# Mutating an antibody Fv against a Kutzneria response regulator receiver

The target, a response regulator receiver from Kutzneria sp. (possibly a single domain of it): MFSYGTHGFQEIDAQFLLLYTLVAQSALQSVGRARMAEEQIEQLRAAMESRAVIEQAKGILMAVRGLTDDQAFQELVAQSQRDNVKLRTVARRFVAMATGRVPGAKAGEGQ

The starting Fv: VH: QVQLQQSGAELVKPGASVKLSCTPSGFSINDIQIQWVKQRPEQGLEWIGRIFPEEDNIKYDPKFQGKATITADTSSNTAYLQLSSLTSEDTAVYYCASEGPLLLLGGGEDYWGQGTTVTVSS VL: DIEMTQSPSSLGVSVGEKVTMSCKSSQNLLYEKSKKNYLAWYQQKPGQSPKLLIYWASTRQSGVPDRFTGTGSGTDFTLTISSVKAEDLAVYYCQQGYGPTLTFGAGTKLELK

Predicted starting complex, target first:
């Protein structure tokens, strides 16, 4: 009786281990793909945030100084070149100083 | 409105090191740049360097290379100036400063801390 | 590095007088793309932190009285006080913000005669 169970169990055990190995291998590949996708999403989010803050800074400059879109962009670029820092950093500082530090966001303090 | 609060006066011996702090109110340290300026007694203003904390972008005047170390810590919202191997020539008031809310000012620092006096004596 | 030269080193004045002081830079501070001169003037009274008076060579900071006027372009700049008041007694510094480094002039001390 136990001999039949032992021999049949050995073949079933080998097939089960093969299937388990294939499932584990697929799960590891899925984890790798999910990590790559998360990195891509974060890179896209960071790029979109950089673009958004640059457009916000341009908009404020256009409104406050009556500049065209291109003129506002060139002033931000000029500052970036003079400070030797990224354009995003210039734009973010400008927006933060113009809007984020003053409750109620009043003009005059942000000139 | 931005206010830059600096640490208290320091009396230190030659050869020691000191670490000065500058804490903005109303803003994250990552939203501004911090300049450090030295003024010896009865002397003019000397630029030491500056940091853009968001980028960890630091620049020094060459004559302060090796003397000064500028850092910033987001968790404490504070910028630091460390001065090493102190001598009598390091006796001065040290200011932190930041440009105003219009980044395109570019020509000046609108906000100044109250200054920290460092006295190096035997 | 950009050198900044201020003259004179000190001035004796009476209340009500017009004064001028000079700041010269070793390099052109007019940035072509922005069309701005990156030159600032600071006032520092005894025991106080510096205070920004003028930026972009000629633009007064908010709250600065009309008697303070900055002029000049390129390498030559002037700060003029049209009618000196007692509270104007201070040291005045120019500073280049052309970047990426900053440089201060040695200062002009305004004293009462």
């Amino acid at each position: 009786m136990f001999s039949y169970g032992t021999h049949g169990f050995q073949e079933i055990d080998a097939q089960f281990l093969l299937l388990y190995t294939l499932v584990a291998q697929s799960a590891l590949q899925s984890v790798g793909r999910a990590r790559m996708a998360e990195e891509q999403i974060e890179q896209l989010r960071a790029a979109m945030e950089s673009r958004a803050v640059i457009e916000q800074a341009k908009g404020i400059l256009m409104a406050v100084r009556g500049l065209t879109d291109d003129q506002a962009f060139q002033e931000l670029v000029a500052q970036s070149q003079r400070d030797n820092v990224k354009l995003r950093t210039v734009a973010r500082r400008f927006v933060a100083m113009a809007t984020g530090r003053v409750p109620g966001a009043k003009a005059g303090e942000g000139q | 409105q931005v206010q830059l609060q600096q640490s208290g006066a320091e009396l230190v011996k030659p050869g020691a090191s000191v670490k000065l702090s500058c804490t903005p109110s109303g803003f994250s340290i990552n939203d501004i740049q911090i300049q450090w300026v030295k003024q010896r007694p009865e002397q003019g203003l000397e630029w030491i360097g500056r940091i853009f904390p968001e980028e960890d972008n630091i620049k020094y005047d060459p004559k302060f290379q090796g003397k000064a170390t500028i850092t910033a810590d987001t968790s404490s919202n504070t910028a630091y100036l460390q001065l090493s191997s102190l001598t009598s020539e390091d006796t001065a008031v040290y200011y932190c400063a930041s440009e105003g809310p219009l980044l395109l000012l570019g020509g000046g620092e609108d906000y100044w801390g109250q200054g920290t006096t460092v006295t190096v004596s035997s | 590095d950009i050198e900044m030269t201020q003259s004179p080193s000190s001035l004796g004045v009476s209340v009500g007088e017009k004064v001028t002081m000079s700041c010269k830079s070793s390099q052109n501070l007019l940035y072509e793309k922005s069309k701005k001169n990156y030159l600032a003037w600071y006032q520092q009274k005894p025991g106080q932190s510096p205070k920004l008076l003028i930026y972009w060579a000629s633009t007064r900071q908010s709250g600065v009285p009309d008697r303070f006027t900055g002029t000049g372009s390129g390498t030559d700049f002037t700060l003029t006080i049209s009618s000196v008041k007692a509270e104007d007694l201070a040291v005045y510094y120019c500073q280049q913000g052309y970047g990426p480094t900053l440089t201060f002039g040695a200062g002009t001390k305004l004293e009462l005669k």

The site considered here is largely helical and mixes charged, polar and hydrophobic side chains. All structures and outcomes are a model's predictions, not measurements. Binder residues are labelled VH or VL and numbered sequentially along each chain. Each variant is made from, and compared with, the best design so far, called the template.

## 1. VH F27L and N57L

Leucine replaces VH F27 in CDR-H1 and VH N57 in CDR-H2. The starting Fv cannot be placed reliably on the target, so their contacts are unknown. The variant ranks worse. Its placement is also uncertain, leaving no structural explanation.

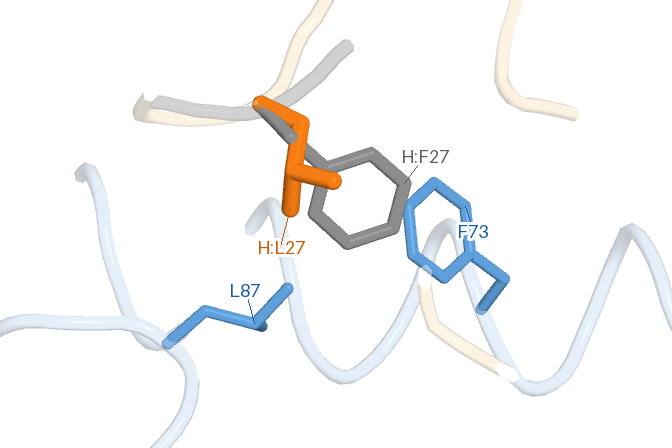
VH F27L near target F73 and L87, with the old side chain superposed in gray, the new one orange and the target blue. The close-ups each come from a single predicted structure, whose polar contacts are dashed; a bond that most other predictions lack is treated as absent in the text.

## 2. VH F27E and VL K36E

Glutamate replaces both the aromatic VH F27 and the basic VL K36 of CDR-L1. By the model, binding becomes less likely. No dependable contacts emerge to show which mutation matters.

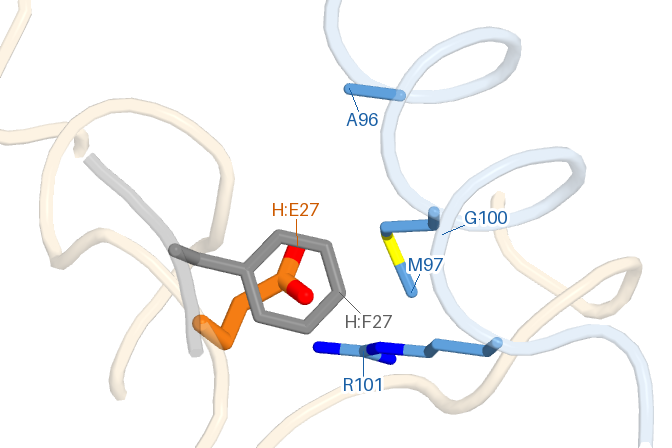
VH F27E with target A96, M97, G100 and R101.

## 3. VL K33Y

In CDR-L1, VL K33 trades its positive charge for a tyrosine ring. This ranks worse than the template, again without a trustworthy interface to interpret.

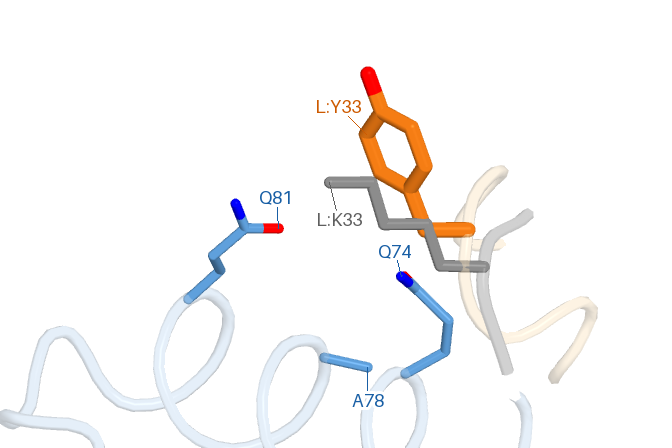
VL K33Y with target Q74, A78 and Q81.

## 4. VH E54Y and P101M

VH E54 in CDR-H2 becomes aromatic, and VH P101 in CDR-H3 becomes a flexible methionine. The pair ranks worse, and the binding geometry stays unresolved.

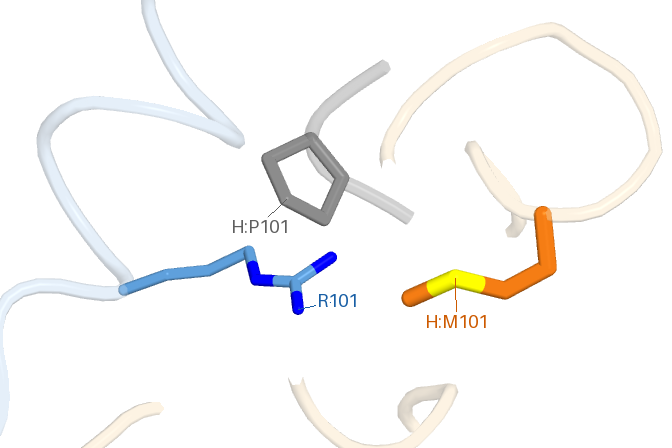
VH P101M beside target R101.

## 5. VH E54Y and L102P

The same tyrosine now accompanies a proline in place of VH L102 in CDR-H3. The ranking is essentially unchanged, so the starting Fv remains the template. VH Y54 lies against target R88 and R92, as aromatic rings often do with arginine, while VH P102 finds no lasting partner.

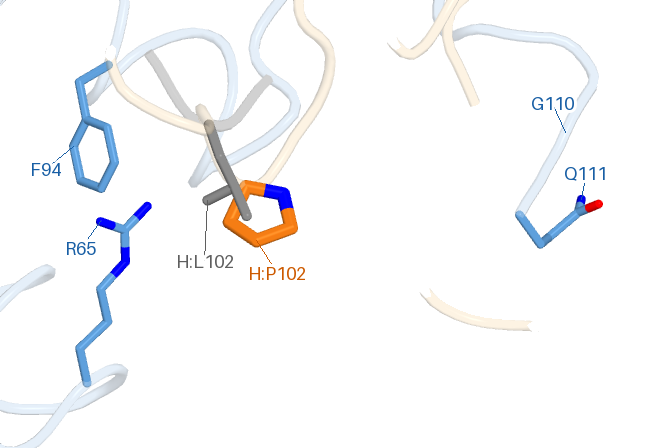
VH L102P with target R65, F94, G110 and Q111.

## 6. VH E99I and P101L

Two CDR-H3 residues with unknown contacts, VH E99 and P101, take branched hydrophobic side chains. The variant ranks better and becomes the template. VH L101 rests against target R93, and its backbone hydrogen-bonds to target Q79; VH I99 makes no consistent contact. Replacing proline frees a backbone amide and may let the loop fit the site, though neither mutation is tested alone.

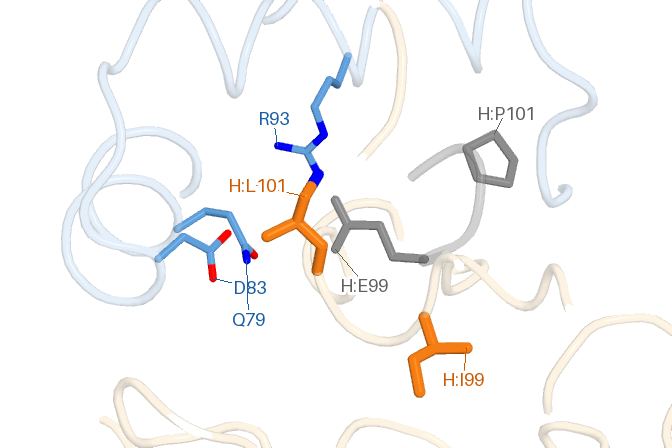
VH P101L and E99I with target Q79, D83 and R93.

## 7. VH F27P

Proline replaces VH F27, whose ring meets target V102 and P103. The model finds this variant less likely to bind. Proline keeps only the V102 contact, although the VH L103 backbone gains a hydrogen bond to target Q79. A large ring probably suits this position, consistent with variants 1 and 2.

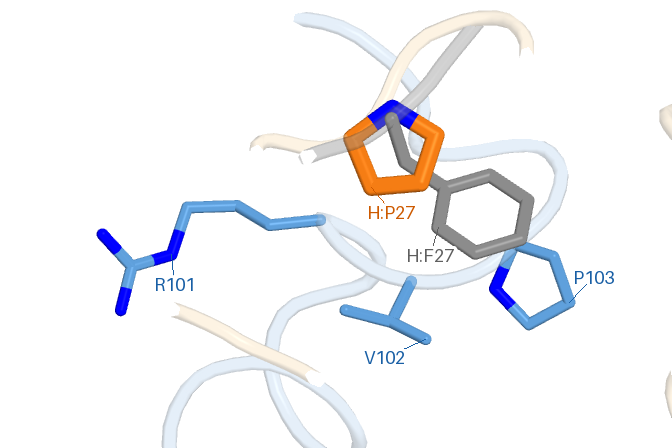
VH F27P with target R101, V102 and P103.

## 8. VH L105P and VL K36H

VH L105 in CDR-H3 touches target F94, whereas VL K36 has no stable partner. With proline and histidine in their places, the design ranks better, and both mutations are carried forward.

The Fv shifts: VH P105 meets target V64 and A98, and VL H36 grazes target E75. VH V2 and F27 gain contacts with target M97 and A96, respectively, and the VH I99 backbone hydrogen-bonds to target R93. Meanwhile, VH D31, I32 and F27 release target R101, V102 and P103, respectively. Proline may stiffen the loop in a useful shape, but the two contributions cannot be separated.

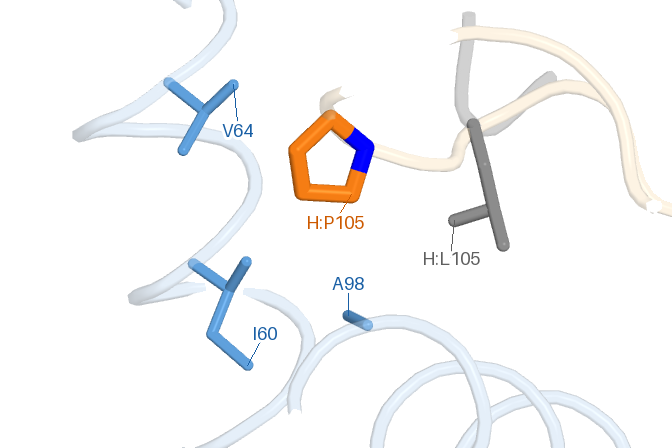
VH L105P with target I60, V64 and A98.

## 9. VL G97L

Leucine replaces VL G97, a CDR-L3 residue that only brushes target R82. Binding is more likely, by the model, making this the new template. Leucine's own contact remains marginal. VL Y31 gains contact with target Q81, while VH V2 leaves target M97, VH E55 loses its packing against target T89, and VH I99 loses its backbone bond. These contacts do not readily explain the gain; leucine may restrain the loop.

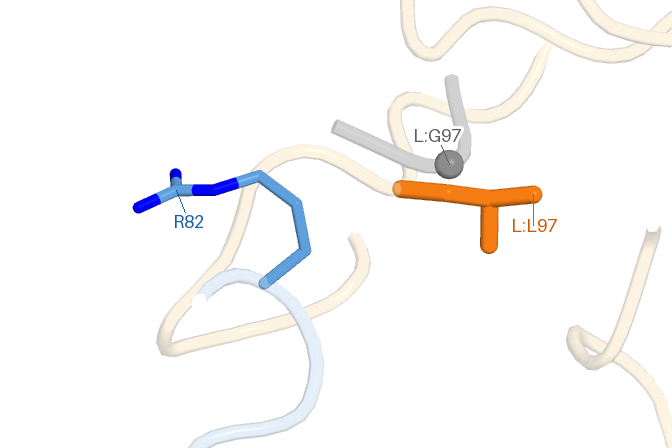
VL G97L beside target R82.

## 10. VL Y38R and S62A

VL Y38 in CDR-L1, which leans on target R82, becomes arginine, and VL S62 in CDR-L2, with no regular contact, becomes alanine. The variant ranks far worse. It no longer docks convincingly, plausibly because the new arginine repels target R82, although the alanine may contribute.

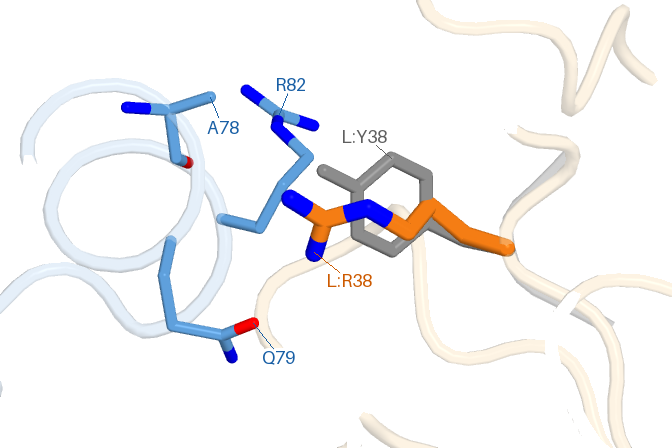
VL Y38R with target A78, Q79 and R82.

## 11. VH D31H and L101Y

VH D31 forms salt bridges with target R92 and R101 and touches A96; VH L101 sits among target Q79, R93 and F94. Substituting histidine and tyrosine makes binding far less likely, by the model.

Histidine retains only target A96. Tyrosine adds contact with target V90 and hydrogen bonds to the V90 and F94 backbones, but the Fv shifts, separating VH E54 from target R88 and T89, and VH P105 from target V64. The lost charge pairs probably outweigh the added contacts.

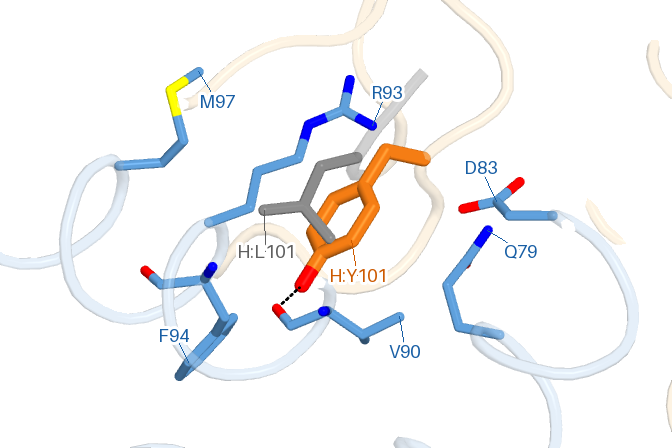
VH L101Y with target Q79, V90, R93 and F94.

## 12. VH Q33D and E109F

Aspartate replaces VH Q33 in CDR-H1, which skims target R93. Phenylalanine replaces VH E109 in CDR-H3, which pairs with that arginine's charge and touches target M97. The result ranks far worse and has no reliable placement. Losing the salt bridge is a likely, but not isolated, cause.

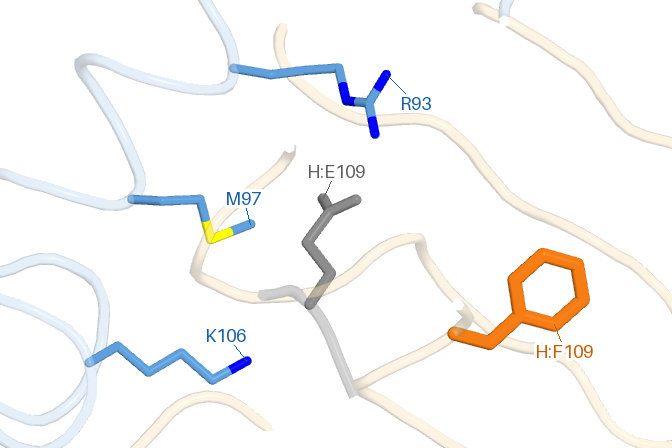
VH E109F with target R93, M97 and K106.

## 13. VH R50W and G100T

VH R50 in CDR-H2 hydrogen-bonds to the target D83 backbone, and the backbone of VH G100 in CDR-H3 bonds to target Q79. With tryptophan and threonine here, the model rates binding far less likely. No clear arrangement survives; either added bulk or lost glycine flexibility could disrupt these bonds.

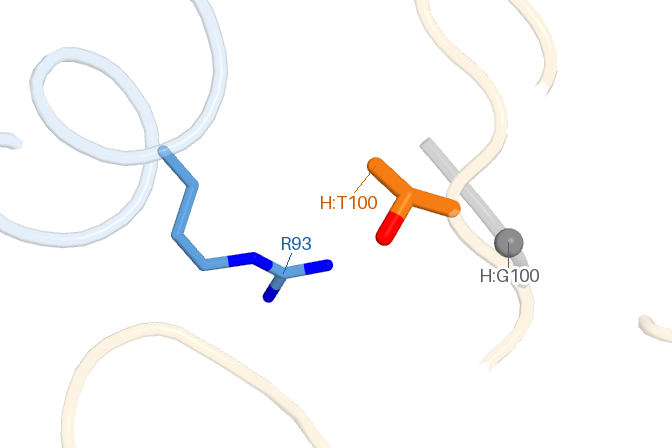
VH G100T beside target R93.

## 14. VH E55D and P105G

VH E55 in CDR-H2 lies along target V85 and K86, hydrogen-bonding to the K86 backbone and to T89. It shortens to aspartate, while VH P105, against target V64, becomes glycine. This combination ranks far worse. Its interface is uncertain, perhaps because aspartate falls short or glycine loosens CDR-H3.

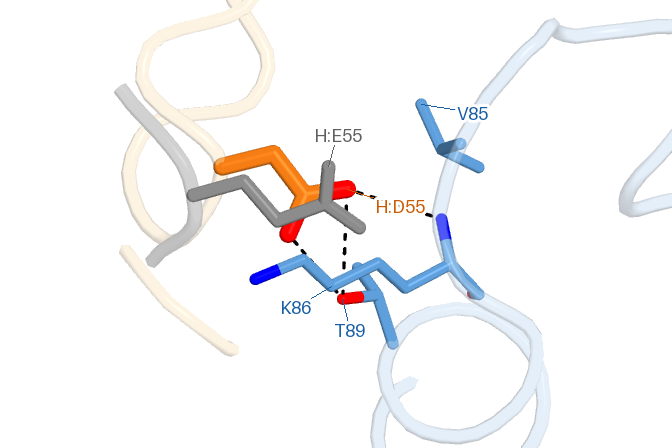
VH E55D with target V85, K86 and T89.

## 15. VH F52Y

Tyrosine adds a hydroxyl to VH F52, a CDR-H2 ring nestled among target D83, V85, T89 and R93. The variant ranks worse. Tyrosine hydrogen-bonds to target D83 and R93, and VH I99 regains its backbone bond to R93. However, the ring's packing against R93 disappears, as does that of VL Y31 against target Q81. The new bonds may not repay the cost of stripping water from the hydroxyl.

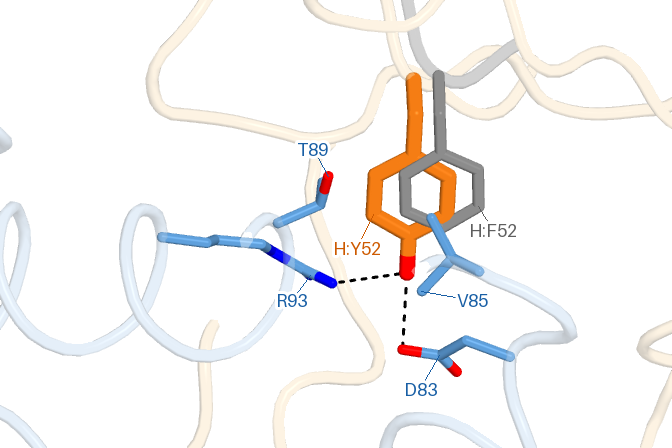
VH F52Y with target D83, V85, T89 and R93.

## 16. VH N57K and VL Y38F

Lysine replaces VH N57, which hydrogen-bonds to the target N84 backbone and touches V85. VL Y38, against target R82, loses its hydroxyl. By the model, this Fv is far less likely to bind. It cannot be positioned with confidence. Lysine may fit poorly near basic target residues, but the missing hydroxyl could also matter.

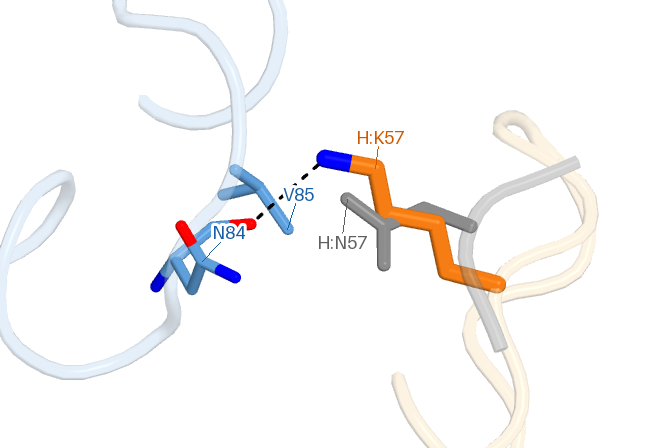
VH N57K with target N84 and V85.

## What this target wants from a binder

The best design is variant 9, carrying VH E99I, P101L and L105P with VL K36H and G97L: VH: QVQLQQSGAELVKPGASVKLSCTPSGFSINDIQIQWVKQRPEQGLEWIGRIFPEEDNIKYDPKFQGKATITADTSSNTAYLQLSSLTSEDTAVYYCASIGLLLLPGGGEDYWGQGTTVTVSS VL: DIEMTQSPSSLGVSVGEKVTMSCKSSQNLLYEKSKHNYLAWYQQKPGQSPKLLIYWASTRQSGVPDRFTGTGSGTDFTLTISSVKAEDLAVYYCQQLYGPTLTFGAGTKLELK

It ranks far better than the start, and its predicted interface is moderately confident.

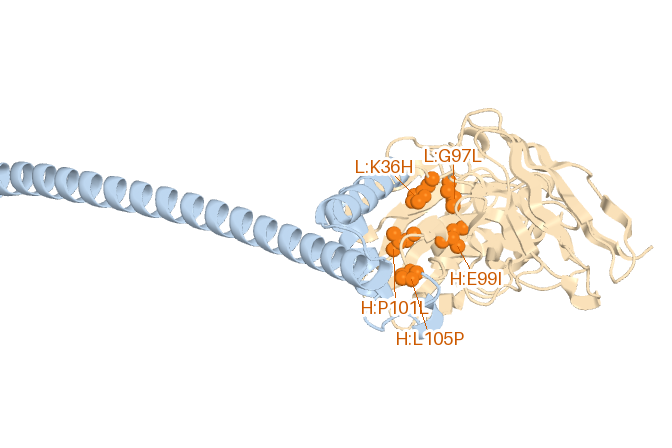
The final complex, with the target pale blue, the binder pale orange and the mutated side chains as orange spheres.

The predictions favor acidic residues facing the target's arginines: VH D31 at target R92 and R101, VH E54 at target R88, and VH E109 at target R93. They also favor a hydrophobic CDR-H3, with VH L101, L103 and L104 around target F94 and VH P105 against target V64. Aromatic rings flank this loop: VH F27 and Y111 at target M97 and V102, VH F52 between target V85 and R93, and VL Y31, Y38 and Y98 around target R82. Polar VH R50, E55 and N57 bond to the backbone of the target's D83–K86 stretch.

The predictions argue directly against proline at VH 27 and tyrosine at VH 52. Paired mutations also suggest avoiding broken salt bridges, added positive charge near the basic surface, and changes to the reach of the backbone-bonding side chains. Extra hydrogen bonds alone do not ensure better predicted binding.